Editing a nanobody against translin

The target is translin: MAQSMSDIFLSFQQYLETEQDLREEIRVVVRELEQTARGILTILQGIHQPDGLSKIPELCQKSKAAFANVKNQFQVLKSKVPENQYYRFHDHWRFVSQRLVFLAALTTYLESETLIQREEVAAMLGVGLVGTGV

The starting binder is a nanobody (VHH): QVQLQESGGGLVQAGGSLRLSCAASGSISSFSLMGWYRQAPGKEREFVATITDAGLPRYADSVKGRFTISRDNAKNTVYLQMNSLKPEDTAVYYCAVLDLDSPPSGGLFSYWGQGTQVTVSS

The two are predicted to dock like this:
């Protein structure tokens, strides 16, 4: 149906409000991811302490437990963003994702004698392949 | 932005030695992984060795006992000492860096060097 100019204006305002609400929901989840990432970083910095090498199994176990929270947080984020609109919002979590990729790679490196593959990182984060975004 | 420059490649007889160096310019987080990959013609790039900023090395099975990785954190430089070289070590050797704040670059490692040729003659 054709609408008056007033109806068109109101529809545009509702669109902007919905857009702003979605961005705020994304920011909340990203802040939680950042807090979890800082926690993992603190755990893994333990390798630099005296006797840090002897603590590697303990540090890895704590780190892996925290990655379970990362998986949940990415699932929440995924549920808020329509699949065809990931490109519009990807910058919100780009930096924390980069940190989490490093932290996942380091955790696996410390636990195994082999370098992590991108598929293993994706599994730890609960997302698709590294480089494809959330 | 980080730029990587490899050096130390060349031609060597089987059983010989080479030392590769890779200097990183620009800002690298002190929390990082540095390493070496190699690619022979017609083959996929393969892992050789990595080392953390804390000095914890890892090696591919094919090079264990022959190659030693080390790094100088003050210079942001990683080294690969290659001993007992074999013709199958012939490849272009690439330096790679992943640090805390680097974006992925089509794989796990964010920054790659231009490569240096190592040729081992029989």
């Amino acid at each position: 149906m054709a609408q008056s100019m007033s109806d068109i204006f109101l529809s545009f305002q509702q669109y902007l409000e919905t857009e702003q609400d979605l961005r705020e929901e994304i920011r909340v989840v990203v802040r939680e991811l950042e807090q979890t990432a800082r926690g993992i970083l603190t755990i893994l910095q333990g390798i630099h302490q005296p006797d840090g090498l002897s603590k590697i199994p303990e540090l890895c176990q704590k780190s892996k437990a925290a990655f379970a929270n990362v998986k949940n947080q990415f699932q929440v984020l995924k549920s808020k963003v329509p699949e065809n609109q990931y490109y519009r919002f990807h910058d919100h979590w780009r930096f924390v994702s980069q940190r989490l990729v490093f932290l996942a790679a380091l955790t696996t490196y410390l636990e195994s004698e082999t370098l992590i593959q991108r598929e293993e990182v994706a599994a730890m984060l609960g997302v698709g392949l590294v480089g494809t975004g959330v | 932005q980080v730029q990587l420059q490899e050096s130390g490649g060349g031609l060597v007889q089987a059983g010989g030695s080479l030392r590769l160096s890779c200097a990183a310019s620009g800002s690298i987080s002190s929390f990082s992984l540095m390493g070496w990959y190699r690619q022979a013609p017609g083959k996929e790039r393969e892992f050789v060795a990595t080392i953390t900023d804390a000095g914890l090395p890892r090696y591919a099975d094919s090079v264990k006992g022959r190659f030693t990785i080390s790094r100088d954190n003050a210079k942001n430089t990683v080294y690969l000492q290659m001993n007992s070289l074999k013709p199958e070590d012939t490849a272009v050797y690439y330096c790679a860096v992943l640090d805390l704040d680097s974006p992925p670059s089509g794989g796990l490692f964010s920054y790659w060097g231009q490569g240096t040729q190592v040729t081992v003659s029989s």

The site is a largely helical surface of the target. The binder's CDR1 lies against target L41, L44 and L106, CDR2 against target Y109, and CDR3 around target R99 and F102, while the framework reaches the target loop holding E113 and L115. Residues are numbered sequentially along each chain, not by an antibody scheme. All structures and binding effects here are inferred by computation rather than observed.

Every edit is to the binder. Each mutant is built from and compared with the reference, the best design up to that point.

1. T52→V edits a CDR2 threonine resting against target Y109. The predicted effect on binding is an improvement, and the mutant becomes the reference. Valine keeps the contact, although binder T50 and R58 loosen their hold nearby. Replacing a hydroxyl with a methyl probably suits the aromatic ring while preserving the side chain's shape.

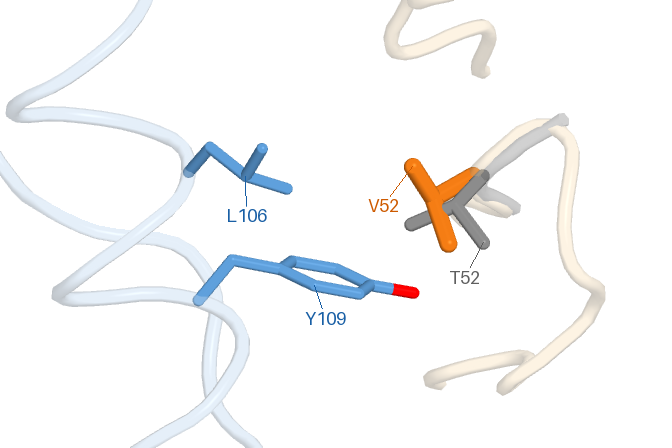
T52→V beside target L106 and Y109, with the old side chain gray, the new one orange and target residues blue. Throughout, dashed lines are the polar contacts of just the one model drawn; the description keeps to bonds found in a majority of the models.

2. F31→T, T50→M, L98→I and L108→I come together. Binder F31 fills a mostly nonpolar patch including target L41, L44, I47 and L106, while T50, L98 and L108 meet target Y109, F102 and I116, respectively. These edits are predicted to lower affinity sharply, and no reliable pose emerges. Threonine may be too small and polar for the patch, but no edit is isolated.

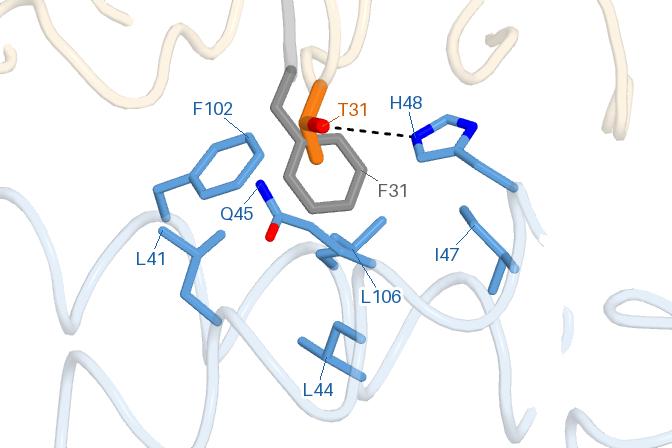
F31→T with target L41, L44, I47, F102 and L106.

3. This mutant carries G55→F, D99→S, L100→H and P103→H. Binder L100 nestles among target L41, R99, F102 and L103; D99 and P103 only graze the target, and G55 has no steady partner. The mutant is expected to grip much less tightly. F55 reaches target H48, but H100 retains only target R99, and binder D101 loses its salt bridge. Lost nonpolar contact at position 100 plausibly contributes.

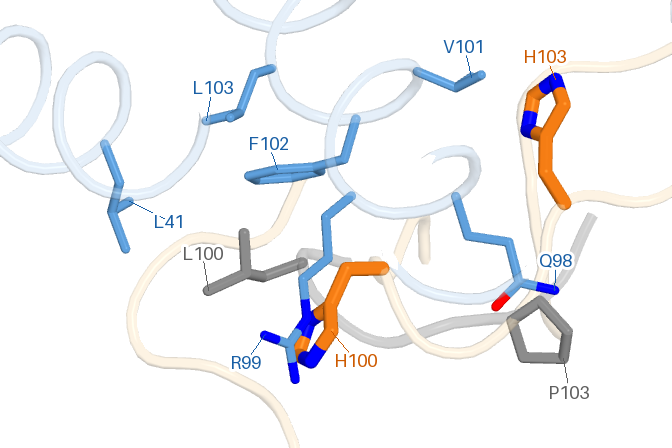
L100→H and P103→H near target L41, Q98, R99 and F102.

4. S32→E, G55→N, P57→L and R58→Y alter CDR1 and CDR2. Binder R58 lies along target Y109 and E113, whereas the other three make little or no contact. The target is predicted to be engaged far worse than by the reference, with no dependable placement. Replacing glycine and proline may disturb the shape of CDR2, though the cause is unresolved.

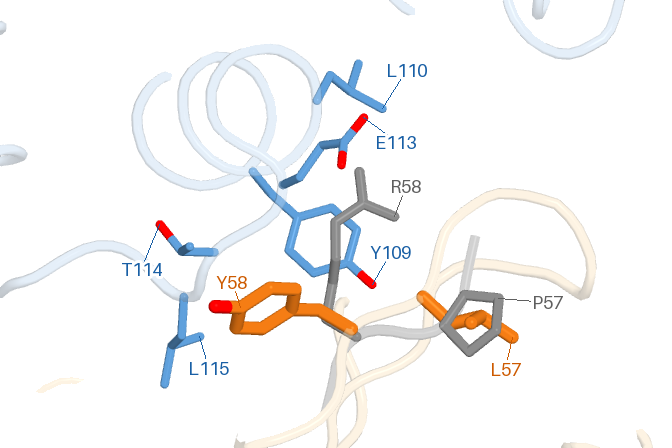
R58→Y and P57→L, laid onto the reference pose, near target Y109 and E113.

5. G55→S, L56→A, S102→A and G106→E are combined. Only binder L56 has substantial contacts, with target L53 and I56 and, through its backbone, Y109. The computed effect on binding is a large reduction. Alanine merely brushes target I47 and L53, and the backbone hydrogen bonds from binder 50 and 56 to target Y109 disappear. A loosened CDR2 is one possible explanation.

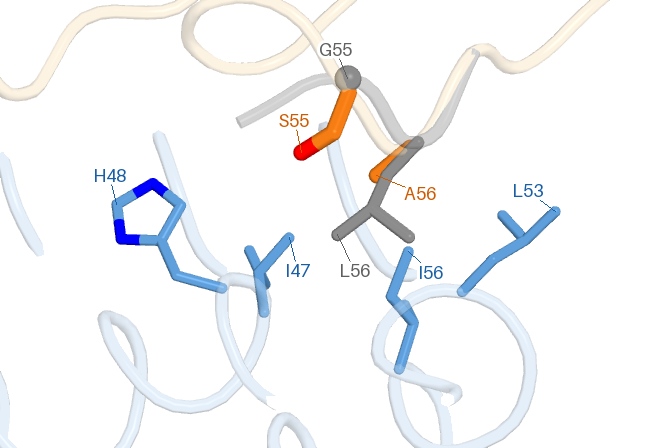
L56→A and G55→S, with the old binder laid onto the new pose, near target I47, L53 and I56.

6. The edits are S30→I, F31→L, R58→H and L100→W. Binder S30 has no steady contact, F31 and L100 occupy neighboring nonpolar patches, and R58 flanks target Y109 and E113. Introducing them raises predicted affinity, and all four enter the reference. I30 meets target Q45 and H48, L31 covers less of its patch, and H58 hydrogen bonds to target Y109 and the E113 backbone. W100 keeps leucine's partners, reaches target A37 and R38, and adds a backbone hydrogen bond to target R99. Broader burial may help, but this mutant alone cannot apportion credit.

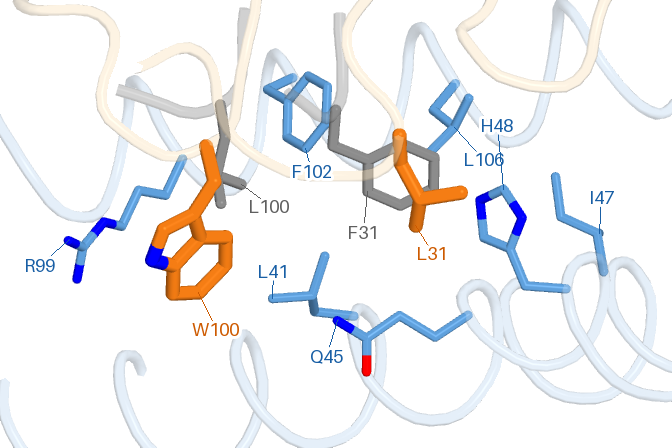
F31→L and L100→W among target L41, I47, R99, F102 and L106.

7. W100→L alone replaces the tryptophan spanning target A37, R38, L41, R99, F102 and L103. The leucine form is predicted to hold the target much less tightly. It keeps only target L41 and F102, and the backbone bond to target R99 goes. The large indole ring therefore appears important in this background, probably because it fills space that leucine cannot.

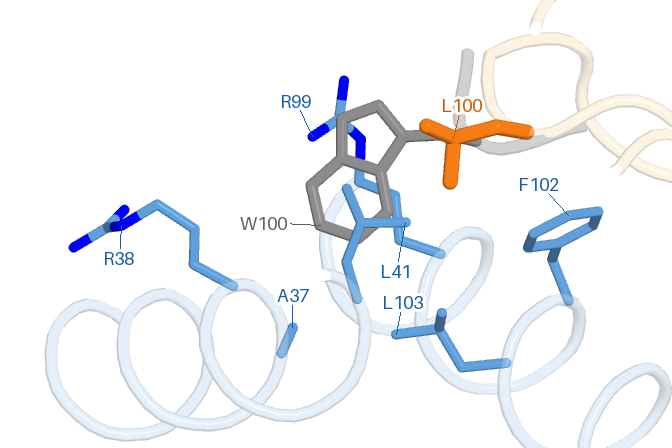
W100→L with target A37, R38, L41, R99, F102 and L103.

8. L31→Y edits the leucine set against target L44, Q45, I47 and L106. With tyrosine in place, modelled engagement is far worse, and no credible pose is found. Phenylalanine fitted here earlier, so a ring is not inherently excluded. The hydroxyl may be costly to bury, or the current interface may leave less room.

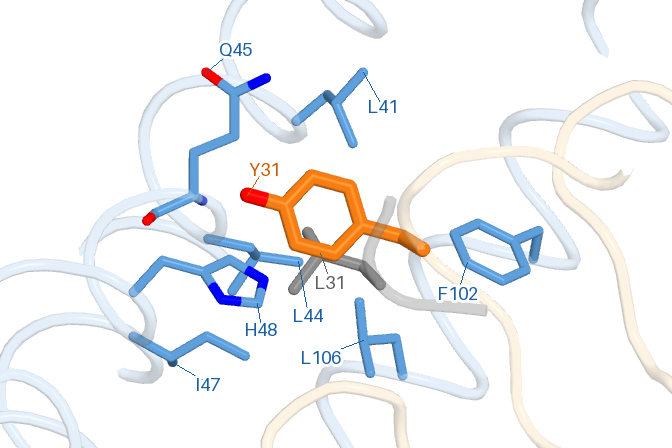
L31→Y with target L44, Q45, I47 and L106.

9. L31→N, L33→F, L56→S and P104→N touch all three CDRs. Binder L31 sits in its nonpolar patch, L33 and L56 meet target Y109, and P104 rests on target R94, F95 and Q98. Predicted binding falls steeply, and the complex cannot be placed reliably. Three nonpolar side chains turn polar at once, which could matter, as could the added bulk at 33.

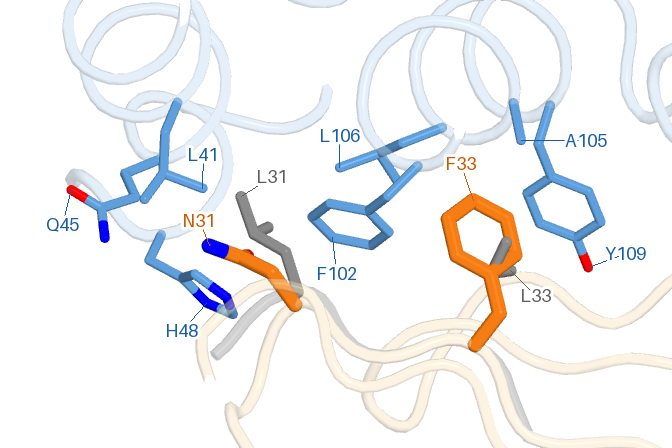
L31→N and L33→F, laid onto the reference pose, near target L41, L106 and Y109.

10. I51→L, P57→K, D101→A and P104→S come together. Binder I51 and P57 skim target Y109, D101 forms a salt bridge with target R99, and P104 leans on target R94, F95 and Q98. The edits greatly decrease computed affinity, leaving no trustworthy pose. Removing two prolines may relax the loops, and alanine offers arginine no polar partner; these effects cannot be separated.

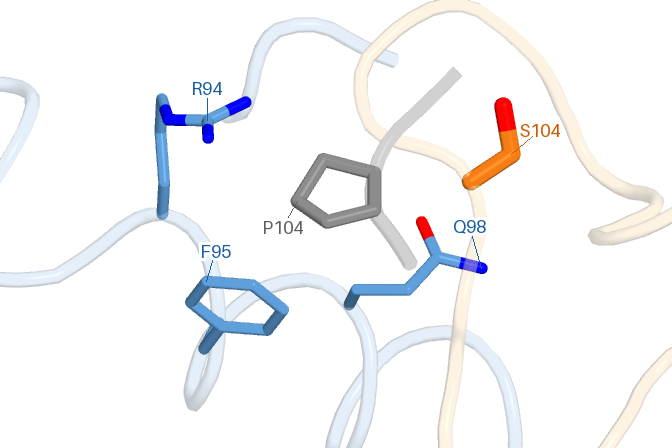
P104→S, laid onto the reference pose, with target R94, F95 and Q98.

11. This mutant carries S29→L, L98→T, D101→N and S110→N. Binder L98 touches target F102 and D101 pairs with target R99, while the serines make little or no contact. It is predicted to grip more tightly and becomes the reference. T98 still meets target F102, N101 hydrogen bonds to target R99, and L29 and N110 have no steady partners. Binder L31, D99 and P103 gain target L41, F102 and F95, respectively, while I30 pulls back. The loops may settle more favorably, but no single edit can be credited.

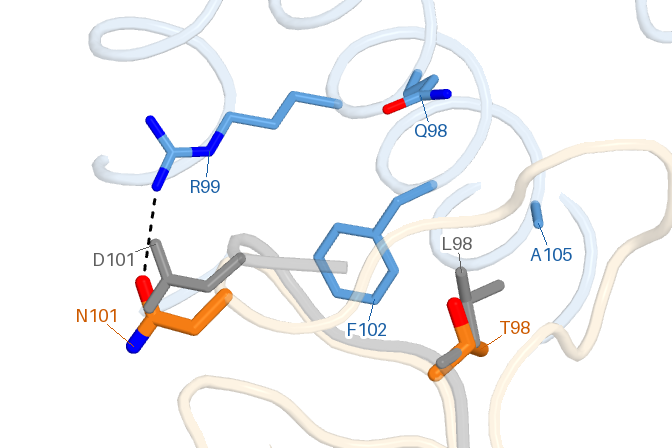
L98→T and D101→N near target Q98, R99 and F102.

12. T98→E edits the CDR3 threonine beside target F102. The target is expected to be engaged far worse than by the reference. Glutamate keeps that contact and hydrogen bonds to target Q98, but the pose shifts, and binder L33 and T50 lose contacts with target Y109. Since leucine and threonine both fit, the charge or its longer reach is the likely difficulty.

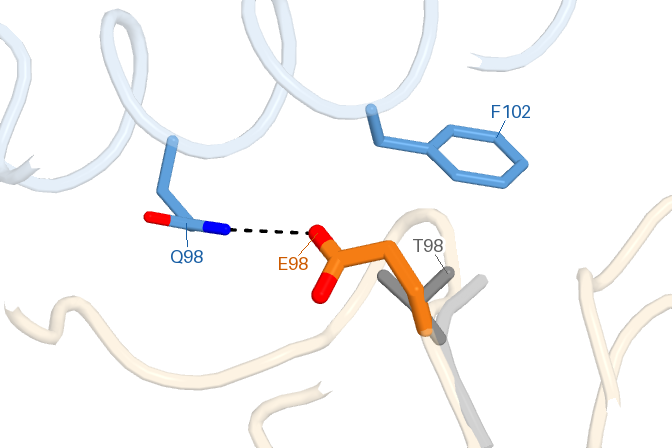
T98→E with target Q98 and F102.

13. L31→F, V52→T, H58→R and W100→L restore four starting residues. The outgoing L31 and W100 fill the nonpolar patches, while V52 and H58 adjoin target Y109. The predicted result is a large loss of binding, with no settled pose. This agrees with mutants 1 and 7. All four residues were accommodated in the starting design, so their fit seems to depend on their neighbors.

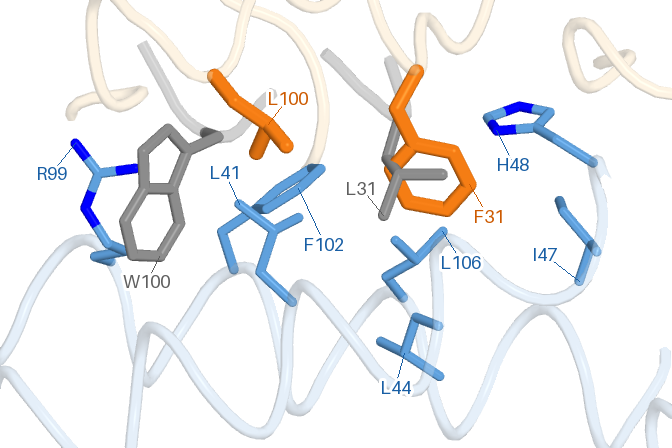
L31→F and W100→L among target L41, L44, R99, F102 and L106.

14. L31→E, A54→M, W100→E and G106→Y are combined. Binder L31 and W100 both touch target L41 and F102, A54 meets target I47, and G106 grazes target R118. Modelled affinity drops sharply, and no convincing complex forms. Burying two carboxylates on largely nonpolar surfaces is probably costly, even with target arginines near position 100, although the other edits may contribute.

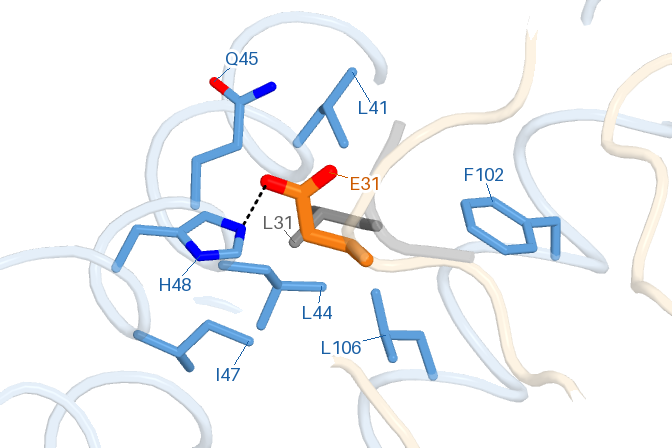
L31→E with target L41, L44, I47, F102 and L106.

15. W100→Q again edits the tryptophan lying between target A37, R38 and L103. The glutamine form is predicted to grip far less tightly. It preserves the backbone hydrogen bond to target R99 but otherwise touches only target L41 and F102, and binder N101 loses its hydrogen bond. Together with mutant 7, this suggests that neither the backbone bond nor a smaller hydrophobic group replaces the indole's broad surface.

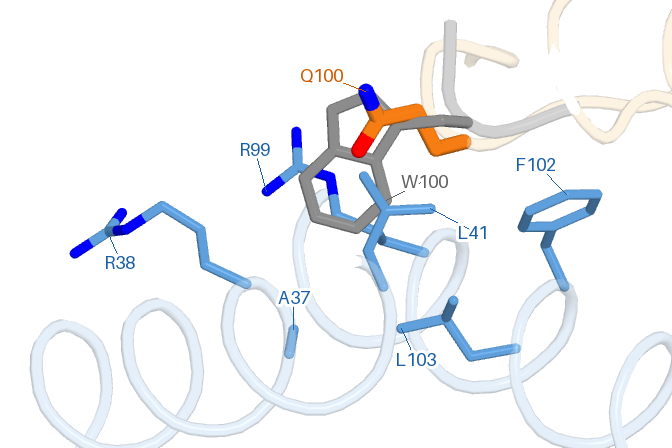
W100→Q with target A37, R38, L41, R99, F102 and L103.

16. L33→P edits the CDR1 leucine against target Y109. Predicted engagement is far worse, and the binder finds no reliable position. Proline shortens the side chain, removes the backbone NH and restricts the chain, so the damage could lie in the binder's own structure as well as in the contact.

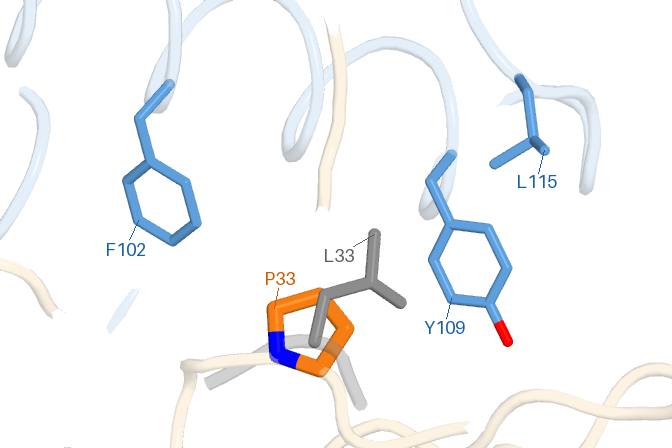
L33→P near target F102, Y109 and L115.

17. N101→D, P104→T, G106→L and L108→F all lie in CDR3. Binder N101 bonds to target R99, P104 touches target V101 and F102, G106 skims target R118, and L108 meets target L115. Computed binding is greatly reduced. D101 restores the salt bridge, T104 keeps proline's partners, and L106 reaches target R118, L129 and V134. However, F108 has no steady contact, binder W100 loses target F102, and binder S105 loses its bond to target Q98. The gains may come at the expense of the loop's central fit.

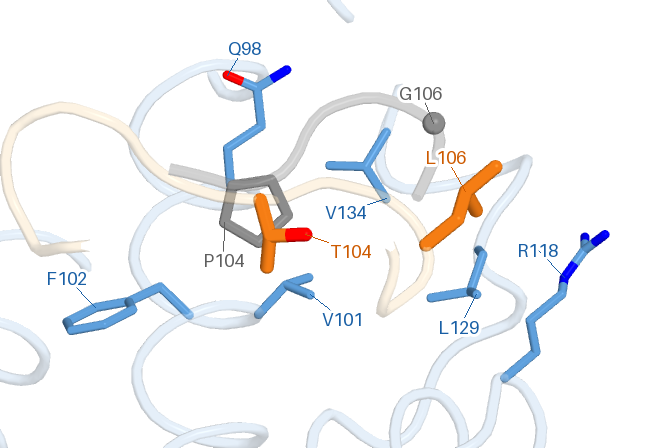
P104→T and G106→L near target V101, F102, R118, L129 and V134.

18. The edits are I30→S, H58→R, W100→L and N101→F. Binder I30 touches the target only lightly, H58 bonds to target Y109 and E113, and W100 and N101 both engage target R99. Introducing them is predicted to decrease affinity greatly, with no dependable pose. W100→L was damaging alone in mutant 7 and may suffice to explain this, leaving the others' effects unknown.

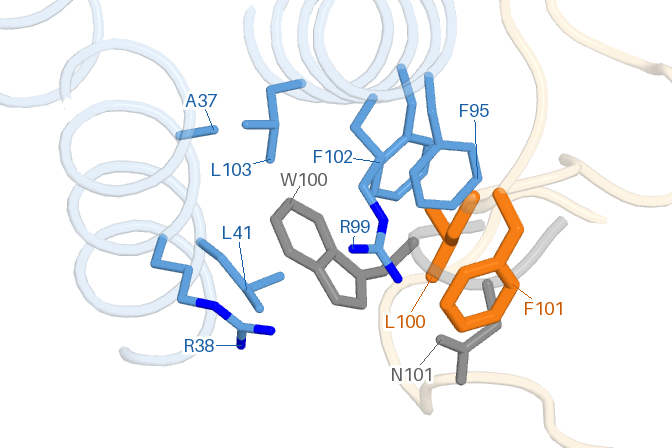
W100→L and N101→F, laid onto the reference pose, near target L41, F95, R99 and F102.

The best design overall is mutant 11, which also carries the edits of mutants 1 and 6. It is predicted to bind far better than the starting nanobody, with a confidently modelled interface.

Its sequence is: QVQLQESGGGLVQAGGSLRLSCAASGSILILSLMGWYRQAPGKEREFVATIVDAGLPHYADSVKGRFTISRDNAKNTVYLQMNSLKPEDTAVYYCAVTDWNSPPSGGLFNYWGQGTQVTVSS

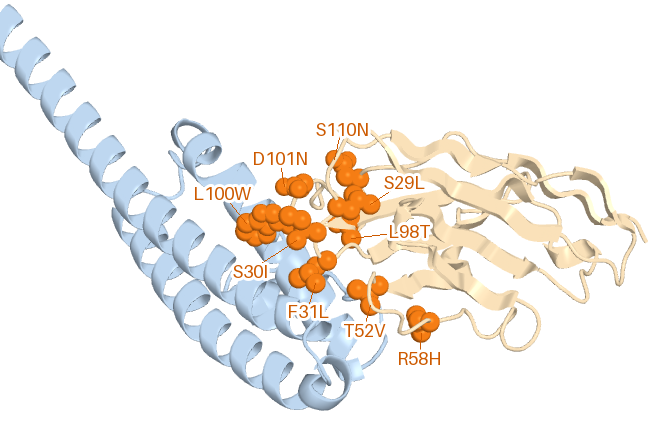
The final complex, with the target pale blue, the binder pale orange and side chains that differ from the start as orange spheres.

Against this target, the predictions favor broad nonpolar contact edged by hydrogen bonds. The clearest preference is for tryptophan at binder position 100, covering target A37, R38, L41, R99, F102 and L103. Leucine at binder 31 suits the adjoining patch of target L44, I47 and L106. Target Y109 is best surrounded by binder L33, T50, V52 and H58, with valine preferred over threonine at 52. On less direct evidence, the predictions favor a small, uncharged residue at binder 98, a hydrogen-bonding partner for target R99 at 101, and keeping binder L56 and the prolines at 57, 103 and 104. They disfavor smaller side chains at 100, tyrosine and probably other polar residues at 31, glutamate at 98, proline at 33, and new peripheral contacts that cost central ones.